# Side-chain changes in a nanobody against a Pseudomonadota toxin

The surface this nanobody covered on its target, a toxin from Pseudomonadota, consisted mostly of β-strands and neighbouring loops. It offered a mixture of hydrophobic side chains, charged groups and exposed backbone.

Target sequence, possibly one domain of the toxin: MYYNQTDVVYEYSKEKSLLLKEGRGISFEEVVVAIENAGLLDIVLHPNTVKYAHQKMYVVEINNYAYLVPFVEKQNGVFLKTIFPCRKTTKKYLNSGMKVGIHEKK

Starting nanobody: QWQLVESGGGLVQAGGSLRLSCTASGFTSTPSVMGWYRQTAGNEREWVAFILSSGFTFYADSVKGRFTISRDNAKNTVYLQMNSLKPEDTAVYYCAALASDESRERHWGQGTPVTVSS

Backbone model:
Amino acid sequence: MYYNQTDVVYEYSKEKSLLLKEGRGISFEEVVVAIENAGLLDIVLHPNTVKYAHQKMYVVEINNYAYLVPFVEKQNGVFLKTIFPCRKTTKKYLNSGMKVGIHEKK
Amino acid sequence: QWQLVESGGGLVQAGGSLRLSCTASGFTSTPSVMGWYRQTAGNEREWVAFILSSGFTFYADSVKGRFTISRDNAKNTVYLQMNSLKPEDTAVYYCAALASDESRERHWGQGTPVTVSS
Repeated sequence: MYYNQTDVVYEYSKEKSLLLKEGRGISFEEVVVAIENAGLLDIVLHPNTVKYAHQKMYVVEINNYAYLVPFVEKQNGVFLKTIFPCRKTTKKYLNSGMKVGIHEKK
Repeated sequence: QWQLVESGGGLVQAGGSLRLSCTASGFTSTPSVMGWYRQTAGNEREWVAFILSSGFTFYADSVKGRFTISRDNAKNTVYLQMNSLKPEDTAVYYCAALASDESRERHWGQGTPVTVSS
């Protein structure tokens, strides 16, 4: 009657995972762990709709910082394309409990 | 002009269940992501559950094991089965959709209030 699948297979380049860990300190393995353990904050679209039309991204929290993880859907799961840190996204999703109005209200 | 119509909210005792529905219309194709957010007074909306057009599901940690999202693509309808409800689940629940590859805007329903009494 309806499609409901809870087992998501995460695919990615192991070589790229190693490069991302070395260069950016975060691997795809860490992203998958975060998604499965309360680290998924949102699913959004890439802001550059011309070059990255239809590109969905996970918003993932790791160590109090937000990462954007572009992915594509596959038959049995998703393929993770890359990981990039985002200061704007970190402010939006992880600083929401720190209201500017609270500081200004004395 | 596309539209999200929610239903199923109401008052329920702790430990009870509710089933929310949201029907999407006006899309040229099936929305790529549909889901539910909730909002309590004085707070920002927070996500509850997502379902992709492929059927893969994602849940906020606070609702895992209690809530189940599903979709009927033929009806453009998403459901949220909420079991073992707790007073902290009290919120206005909003259906949301990301348009299938033609828009980057998240589209919102009007919201359906859910109150869980202790």

All structures and outcomes described here were computed, and none was measured in an experiment. Each variant was compared with its parent sequence, the best design up to that point. Changes were always in the binder, whose residues are numbered sequentially rather than by an antibody scheme.

## Arg106→Leu

In CDR3, Arg106 formed a salt bridge with target Asp42 and a hydrogen bond to the backbone of target Ile43. With leucine in its place, predicted affinity fell sharply. The binder could no longer be placed reliably, probably because leucine supplies neither a positive charge nor a side-chain hydrogen-bond donor.

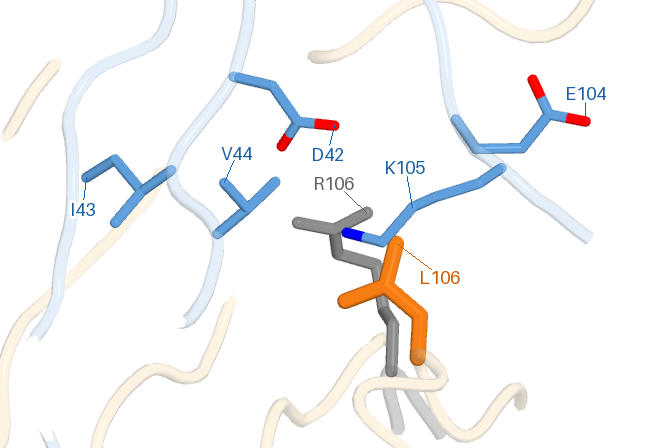
Arg106→Leu is shown with the old side chain in gray, the new one in orange and target residues, including Asp42, Ile43 and Val44, in blue. The close-ups each come from a single predicted structure, whose polar contacts are dashed; a bond that most other predictions lack is treated as absent in the text.

## Phe58→Asp

Phe58 in CDR2 rested against target Val8, Leu40 and Tyr58. The predicted effect of aspartate here was strongly negative, and no dependable binding arrangement emerged. A short, charged side chain was presumably a poor substitute for a ring covering a hydrophobic patch.

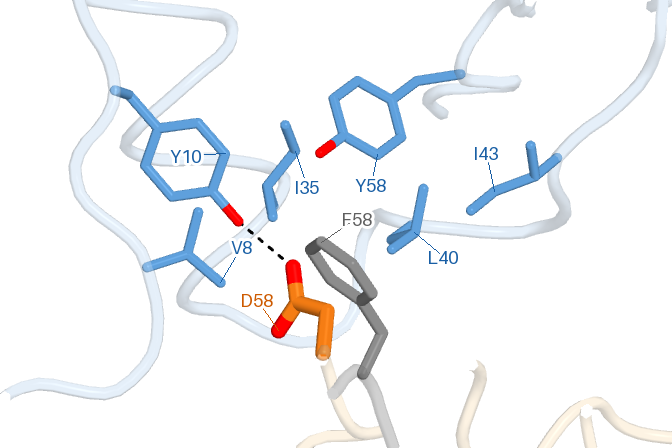
Phe58→Asp is shown near target Val8, Leu40, Ile43 and Tyr58.

## Ser32→Asp

Ser32 in CDR1 only grazed target Lys56 and Glu73. When it became aspartate, predicted affinity rose greatly, and this variant became the parent sequence.

Asp32 lay against target Leu45, His54 and Lys56 and hydrogen-bonded to that histidine. Elsewhere, binder Ser54 gained packing against target Glu73, while binder Ser100 and Arg104 bonded to the target backbone at His54 and Pro47, respectively. The carboxylate probably reached partners that serine could not, with the nearby lysine favoring its charge.

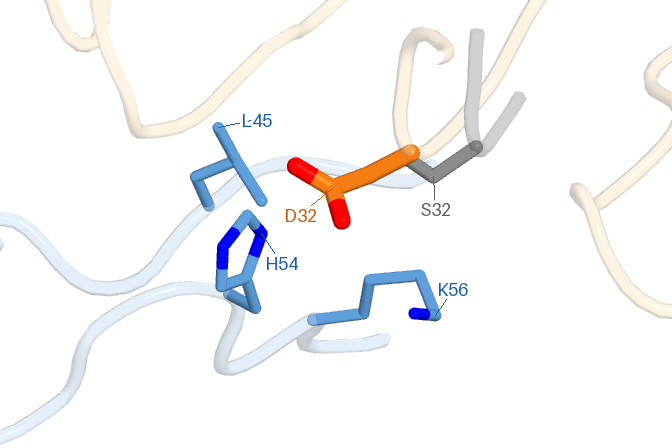
Ser32→Asp appears beside target Leu45, His54 and Lys56.

## Glu102→Ser

Glu102 in CDR3 had no lasting contact with the toxin. Changing it to serine had a negative predicted effect. Serine made no steady contact either, but binder Arg104 lost its hold on target Pro47, suggesting an indirect influence through the loop.

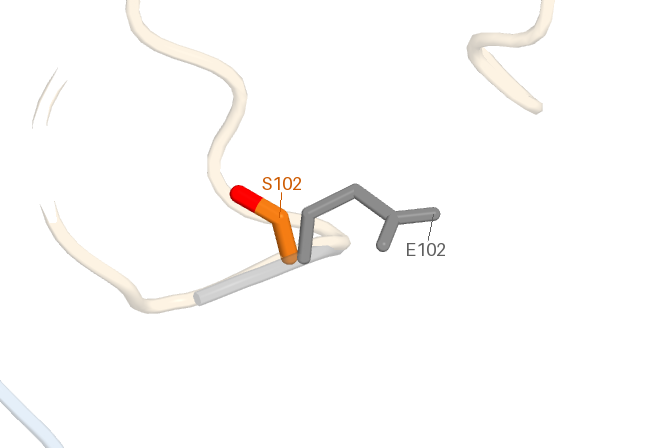
Glu102→Ser is shown with no target residue close enough to draw.

## Val33→Thr and Arg104→Gly

Val33 in CDR1 touched target Lys56, while Arg104 in CDR3 lay against target Pro47 and Thr49 and bonded to the proline's backbone. With threonine and glycine at these positions, predicted affinity fell steeply.

Thr33 only brushed target Lys56, and Gly104 scarcely reached target Leu45 and Thr49. Binder Asp32 also lost contact with target His54, and binder Ser54 its packing against target Glu73. This variant alone could not show which change was responsible.

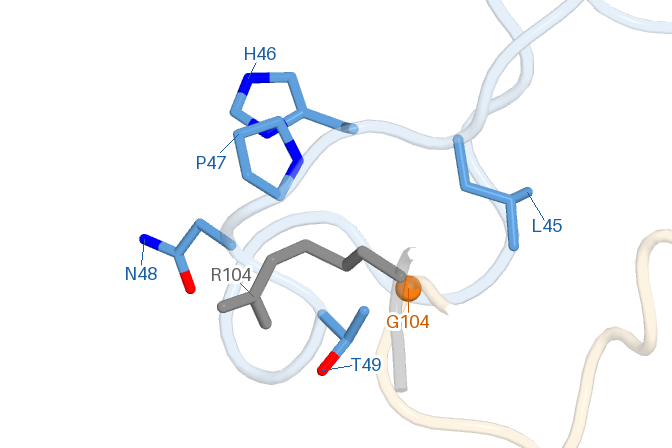
Arg104→Gly is shown beside the target stretch from Leu45 to Thr49.

## Phe56→Thr

The ring of Phe56 in CDR2 contacted target Gln5, Val8, Asn76 and Gly77. Predicted affinity fell when threonine replaced it. Of those partners Thr56 kept only Val8, the binder shifted, and its Ser54 stopped packing against target Glu73. The smaller side chain apparently gave up surface without compensation.

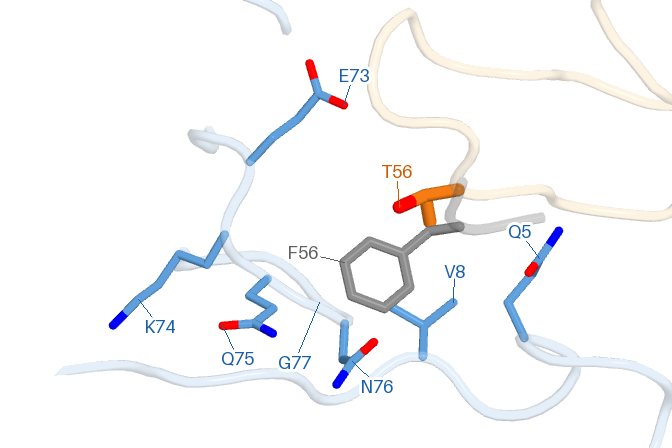
Phe56→Thr appears with target Gln5, Val8 and Glu73 through Gly77.

## Asp32→Met and Leu98→Ile

Binder Asp32 touched target Leu45, His54 and Lys56, and Leu98 in CDR3 met target Val44 and Leu45. Introducing methionine and isoleucine together had a strongly negative predicted effect, leaving the binder's placement uncertain. Losing the hydrogen bond to the histidine may have mattered, as may isoleucine's different branching, but the causes could not be separated.

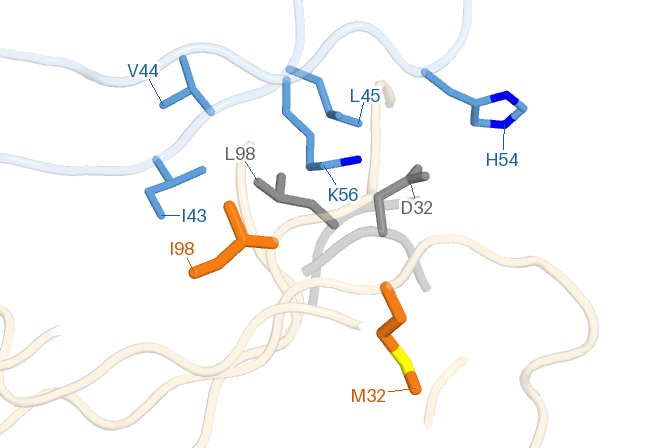
Asp32→Met and Leu98→Ile are shown with target Val44, Leu45, His54 and Lys56.

## Arg104→Gly

Binder Arg104, which contacted target Pro47 and Thr49, was now changed to glycine alone. Predicted affinity rose, and Gly104 joined Asp32 in the parent sequence.

Glycine made only glancing contact with target Leu45 and Thr49, while binder Ser70 gained contact with target Tyr2. These contacts did not readily explain the gain. The result did implicate Val33→Thr in the earlier pair's decline, at least alongside Gly104, perhaps because a polar hydroxyl disturbed packing against target Lys56.

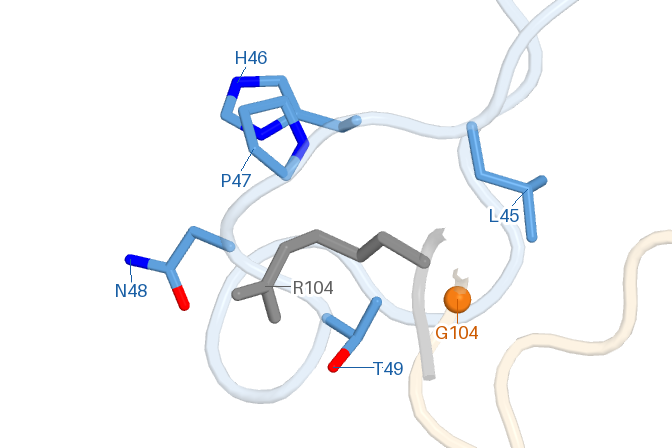
Arg104→Gly is drawn near target Leu45, Pro47 and Thr49.

## Ser54→Asn

Ser54 in CDR2 sat against target Glu73, hydrogen-bonding to it through backbone and side chain. With asparagine there, predicted affinity fell markedly.

Asn54 kept the packing and backbone bond and reached the backbone of target Lys74 and Gly77, while binder Ser53 bonded to target Glu73. However, binder Asp32 lost packing against target Leu45 and His54, and binder Gly55 lost its backbone bond to target Gln5. Accommodating the larger residue probably cost more than the new bonds returned.

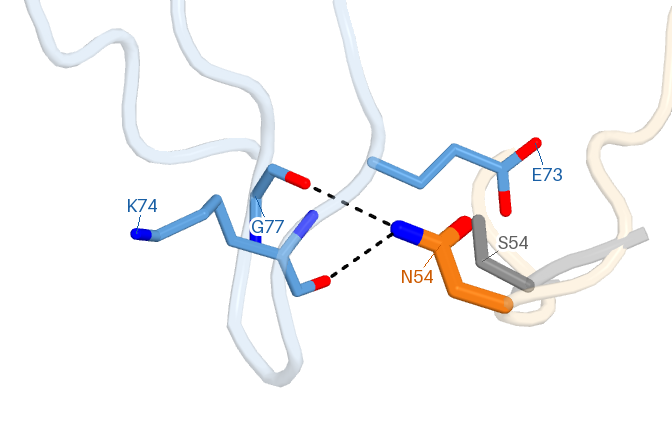
Ser54→Asn is shown next to target Glu73, Lys74 and Gly77.

## Ser54→Gly and Phe56→Thr

This variant put glycine at Ser54, the partner of target Glu73, and threonine at Phe56, which covered target Gln5, Val8, Asn76 and Gly77. The predicted effect was positive, and both changes were carried forward.

The binder shifted, and the backbones of its Gly54, Gly55 and Thr56 all hydrogen-bonded to target Glu73, as did the threonine hydroxyl. Thr56 also touched target Val8, while backbone pairing with target Gln5 disappeared. Glycine may have let the loop settle around the glutamate, giving threonine a role it had lacked earlier. Gly54 was never tried alone, so the credit belonged to the pair.

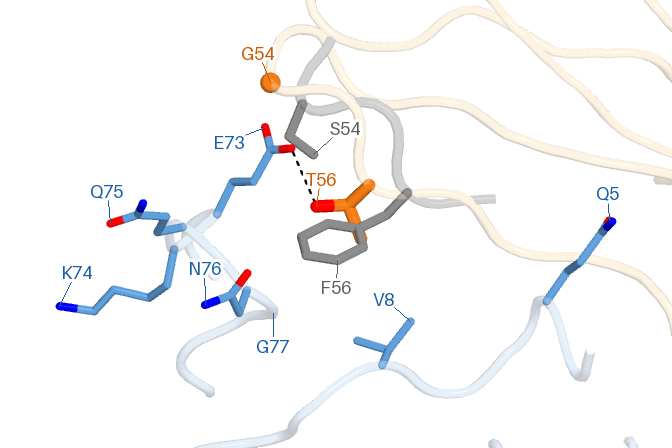
Ser54→Gly and Phe56→Thr appear with target Gln5, Val8 and Glu73 through Gly77.

## Glu102→Ser in the updated parent sequence

Binder Glu102, still without a steady target partner, was again changed to serine. Predicted affinity stayed about level, and the change was not kept. Ser102 remained unengaged, although binder Lys64 gained contact with target Gln5. The earlier penalty may have depended on binder Arg104, now absent.

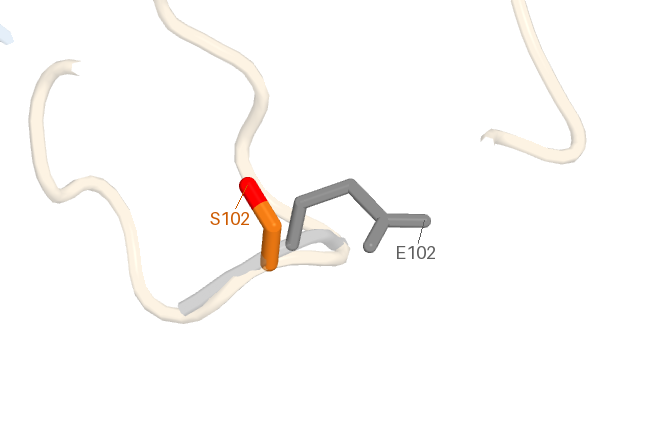
Glu102→Ser is drawn without target residues, since none lies close enough.

## Ser100→Arg

Ser100 in CDR3 touched target Ala53 and His54 and bonded to the histidine's backbone. Arginine here had a negative predicted effect.

Arg100 bonded to the histidine's side chain instead, and binder Asp32 lost its own bond to that residue. Binder Leu98 gained contact with target Ile43, but binder Leu52 lost target Lys56 and Phe71. The long arginine possibly competed with Asp32 and unsettled nearby packing.

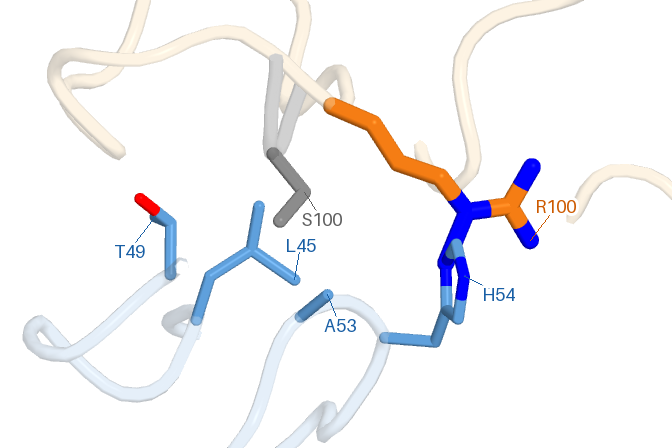
Ser100→Arg is shown among target Leu45, Thr49, Ala53 and His54.

## Tyr59→Thr and Arg106→Met

Tyr59 in CDR2 leaned on target Thr6, and binder Arg106 held target Asp42 and the Ile43 backbone. When they became threonine and methionine, predicted affinity fell heavily, and the complex could not be modelled with confidence. Loss of the salt bridge was a plausible cause, though neither change was isolated.

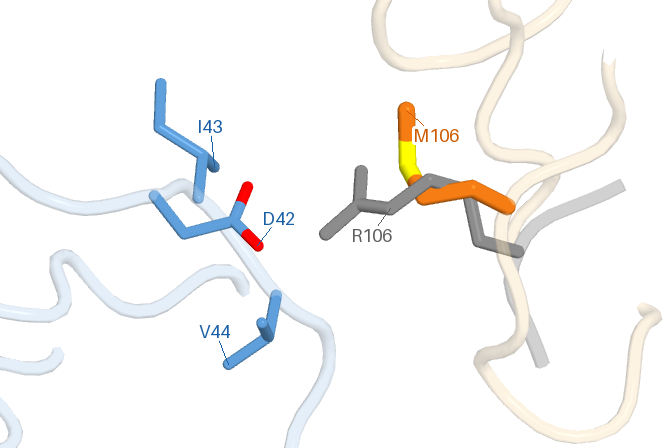
Arg106→Met appears beside target Asp42, Ile43 and Val44.

## Asp32→Gly and Arg106→Ile

Glycine replaced binder Asp32, which contacted target Leu45 and His54, and isoleucine replaced Arg106, the partner of target Asp42 and Ile43. The predicted effect was strongly negative, with no reliable placement of the binder. Both changes removed polar anchoring groups, so either or both could have been responsible.

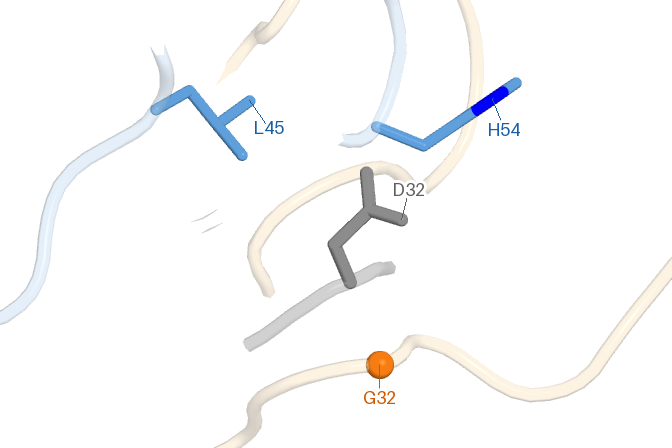
Asp32→Gly is shown with target Leu45 and His54.

## Tyr59→Leu

Binder Tyr59, resting on target Thr6, was changed to leucine. The predicted effect was roughly neutral, and the parent sequence stood. Leu59 touched target Gln5 instead, apparently trading one peripheral contact for a comparable one.

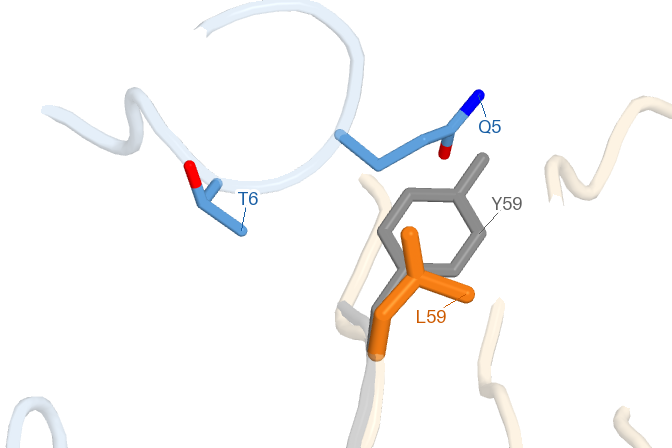
Tyr59→Leu is drawn beside target Gln5 and Thr6.

## Phe58→Tyr

Binder Phe58 now lay against target Val8, Ile43 and Tyr58. Tyrosine left predicted affinity essentially unchanged and was not adopted. Its ring kept the same partners and its hydroxyl bonded to the target's Tyr58, while binder Asp61 lost contact with target Ala38. The ring's packing seemed to matter more than the added bond.

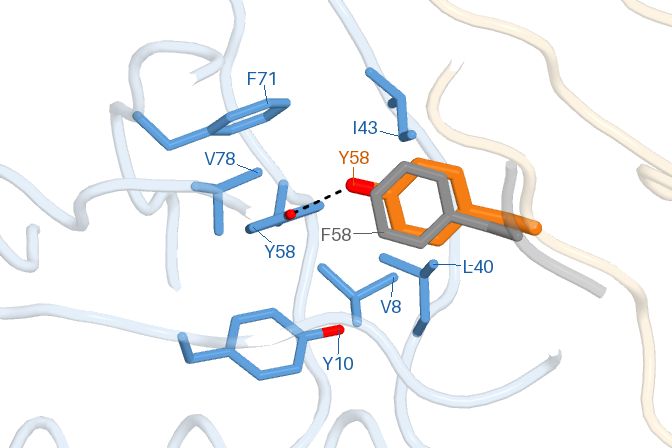
Phe58→Tyr appears among target Val8, Tyr10, Leu40, Ile43 and Tyr58.

## Phe58→Arg

The same binder phenylalanine, covering target Val8, Ile43 and Tyr58, was changed to arginine. Predicted affinity fell far below that of the parent sequence. Arg58 formed a hydrogen bond to target Tyr10 and a salt bridge with target Glu36, but the ring's packing was gone. Together with the aspartate and tyrosine variants, this suggested that the patch favored an aromatic ring over either charge.

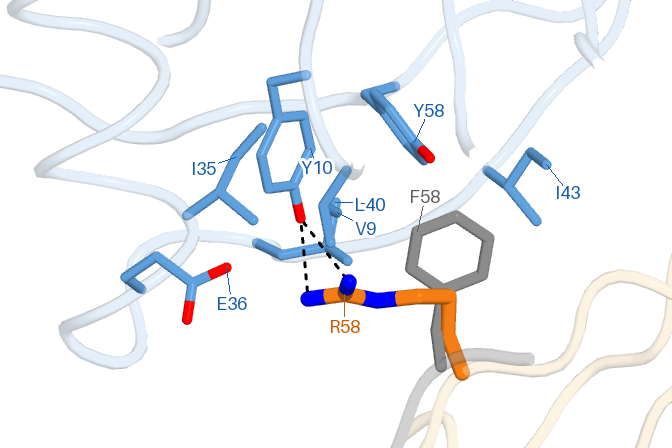
Phe58→Arg is shown with target Tyr10, Glu36, Ile43 and Tyr58.

## The final design

The best design combined Ser32→Asp, Ser54→Gly, Phe56→Thr and Arg104→Gly. Its predicted affinity was far above that of the starting nanobody, and its interface was modelled with confidence.

Final sequence: QWQLVESGGGLVQAGGSLRLSCTASGFTSTPDVMGWYRQTAGNEREWVAFILSGGTTFYADSVKGRFTISRDNAKNTVYLQMNSLKPEDTAVYYCAALASDESGERHWGQGTPVTVSS

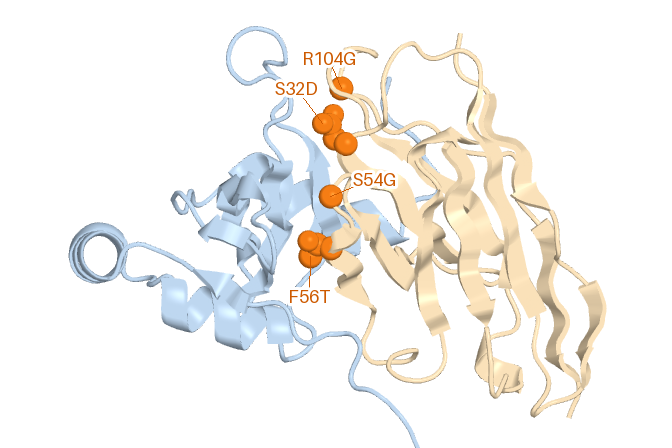
The whole final complex is shown with the target in pale blue, the binder in pale orange and the side chains that differ from the start as orange spheres.

## What the predictions favored

The predictions favored polar anchors combined with hydrophobic packing. The best-supported binder positions were an arginine at 106 facing target Asp42, an aspartate at 32 facing target His54, and an aromatic ring at 58 over target Val8, Ile43 and Tyr58. Around target Glu73, they favored binder Gly54 and Thr56 together, offering backbone and hydroxyl hydrogen bonds. Valine was preferred to threonine at binder position 33, serine to arginine at 100, and glycine to arginine at 104.

Binder Tyr37, Trp47, Phe50 and Leu98 covered the target strand from Leu40 to Leu45, although none was varied alone. Leucine at binder position 59 was tolerated, as was serine at 102 in the final background.

The predictions argued against a hydrophobic replacement for binder Arg106, a charge at 58, asparagine at 54, and threonine at 56 without the accompanying glycines. New hydrogen bonds and salt bridges did not by themselves raise predicted affinity, particularly when they came at the expense of the contacts made by binder Asp32 or Phe58.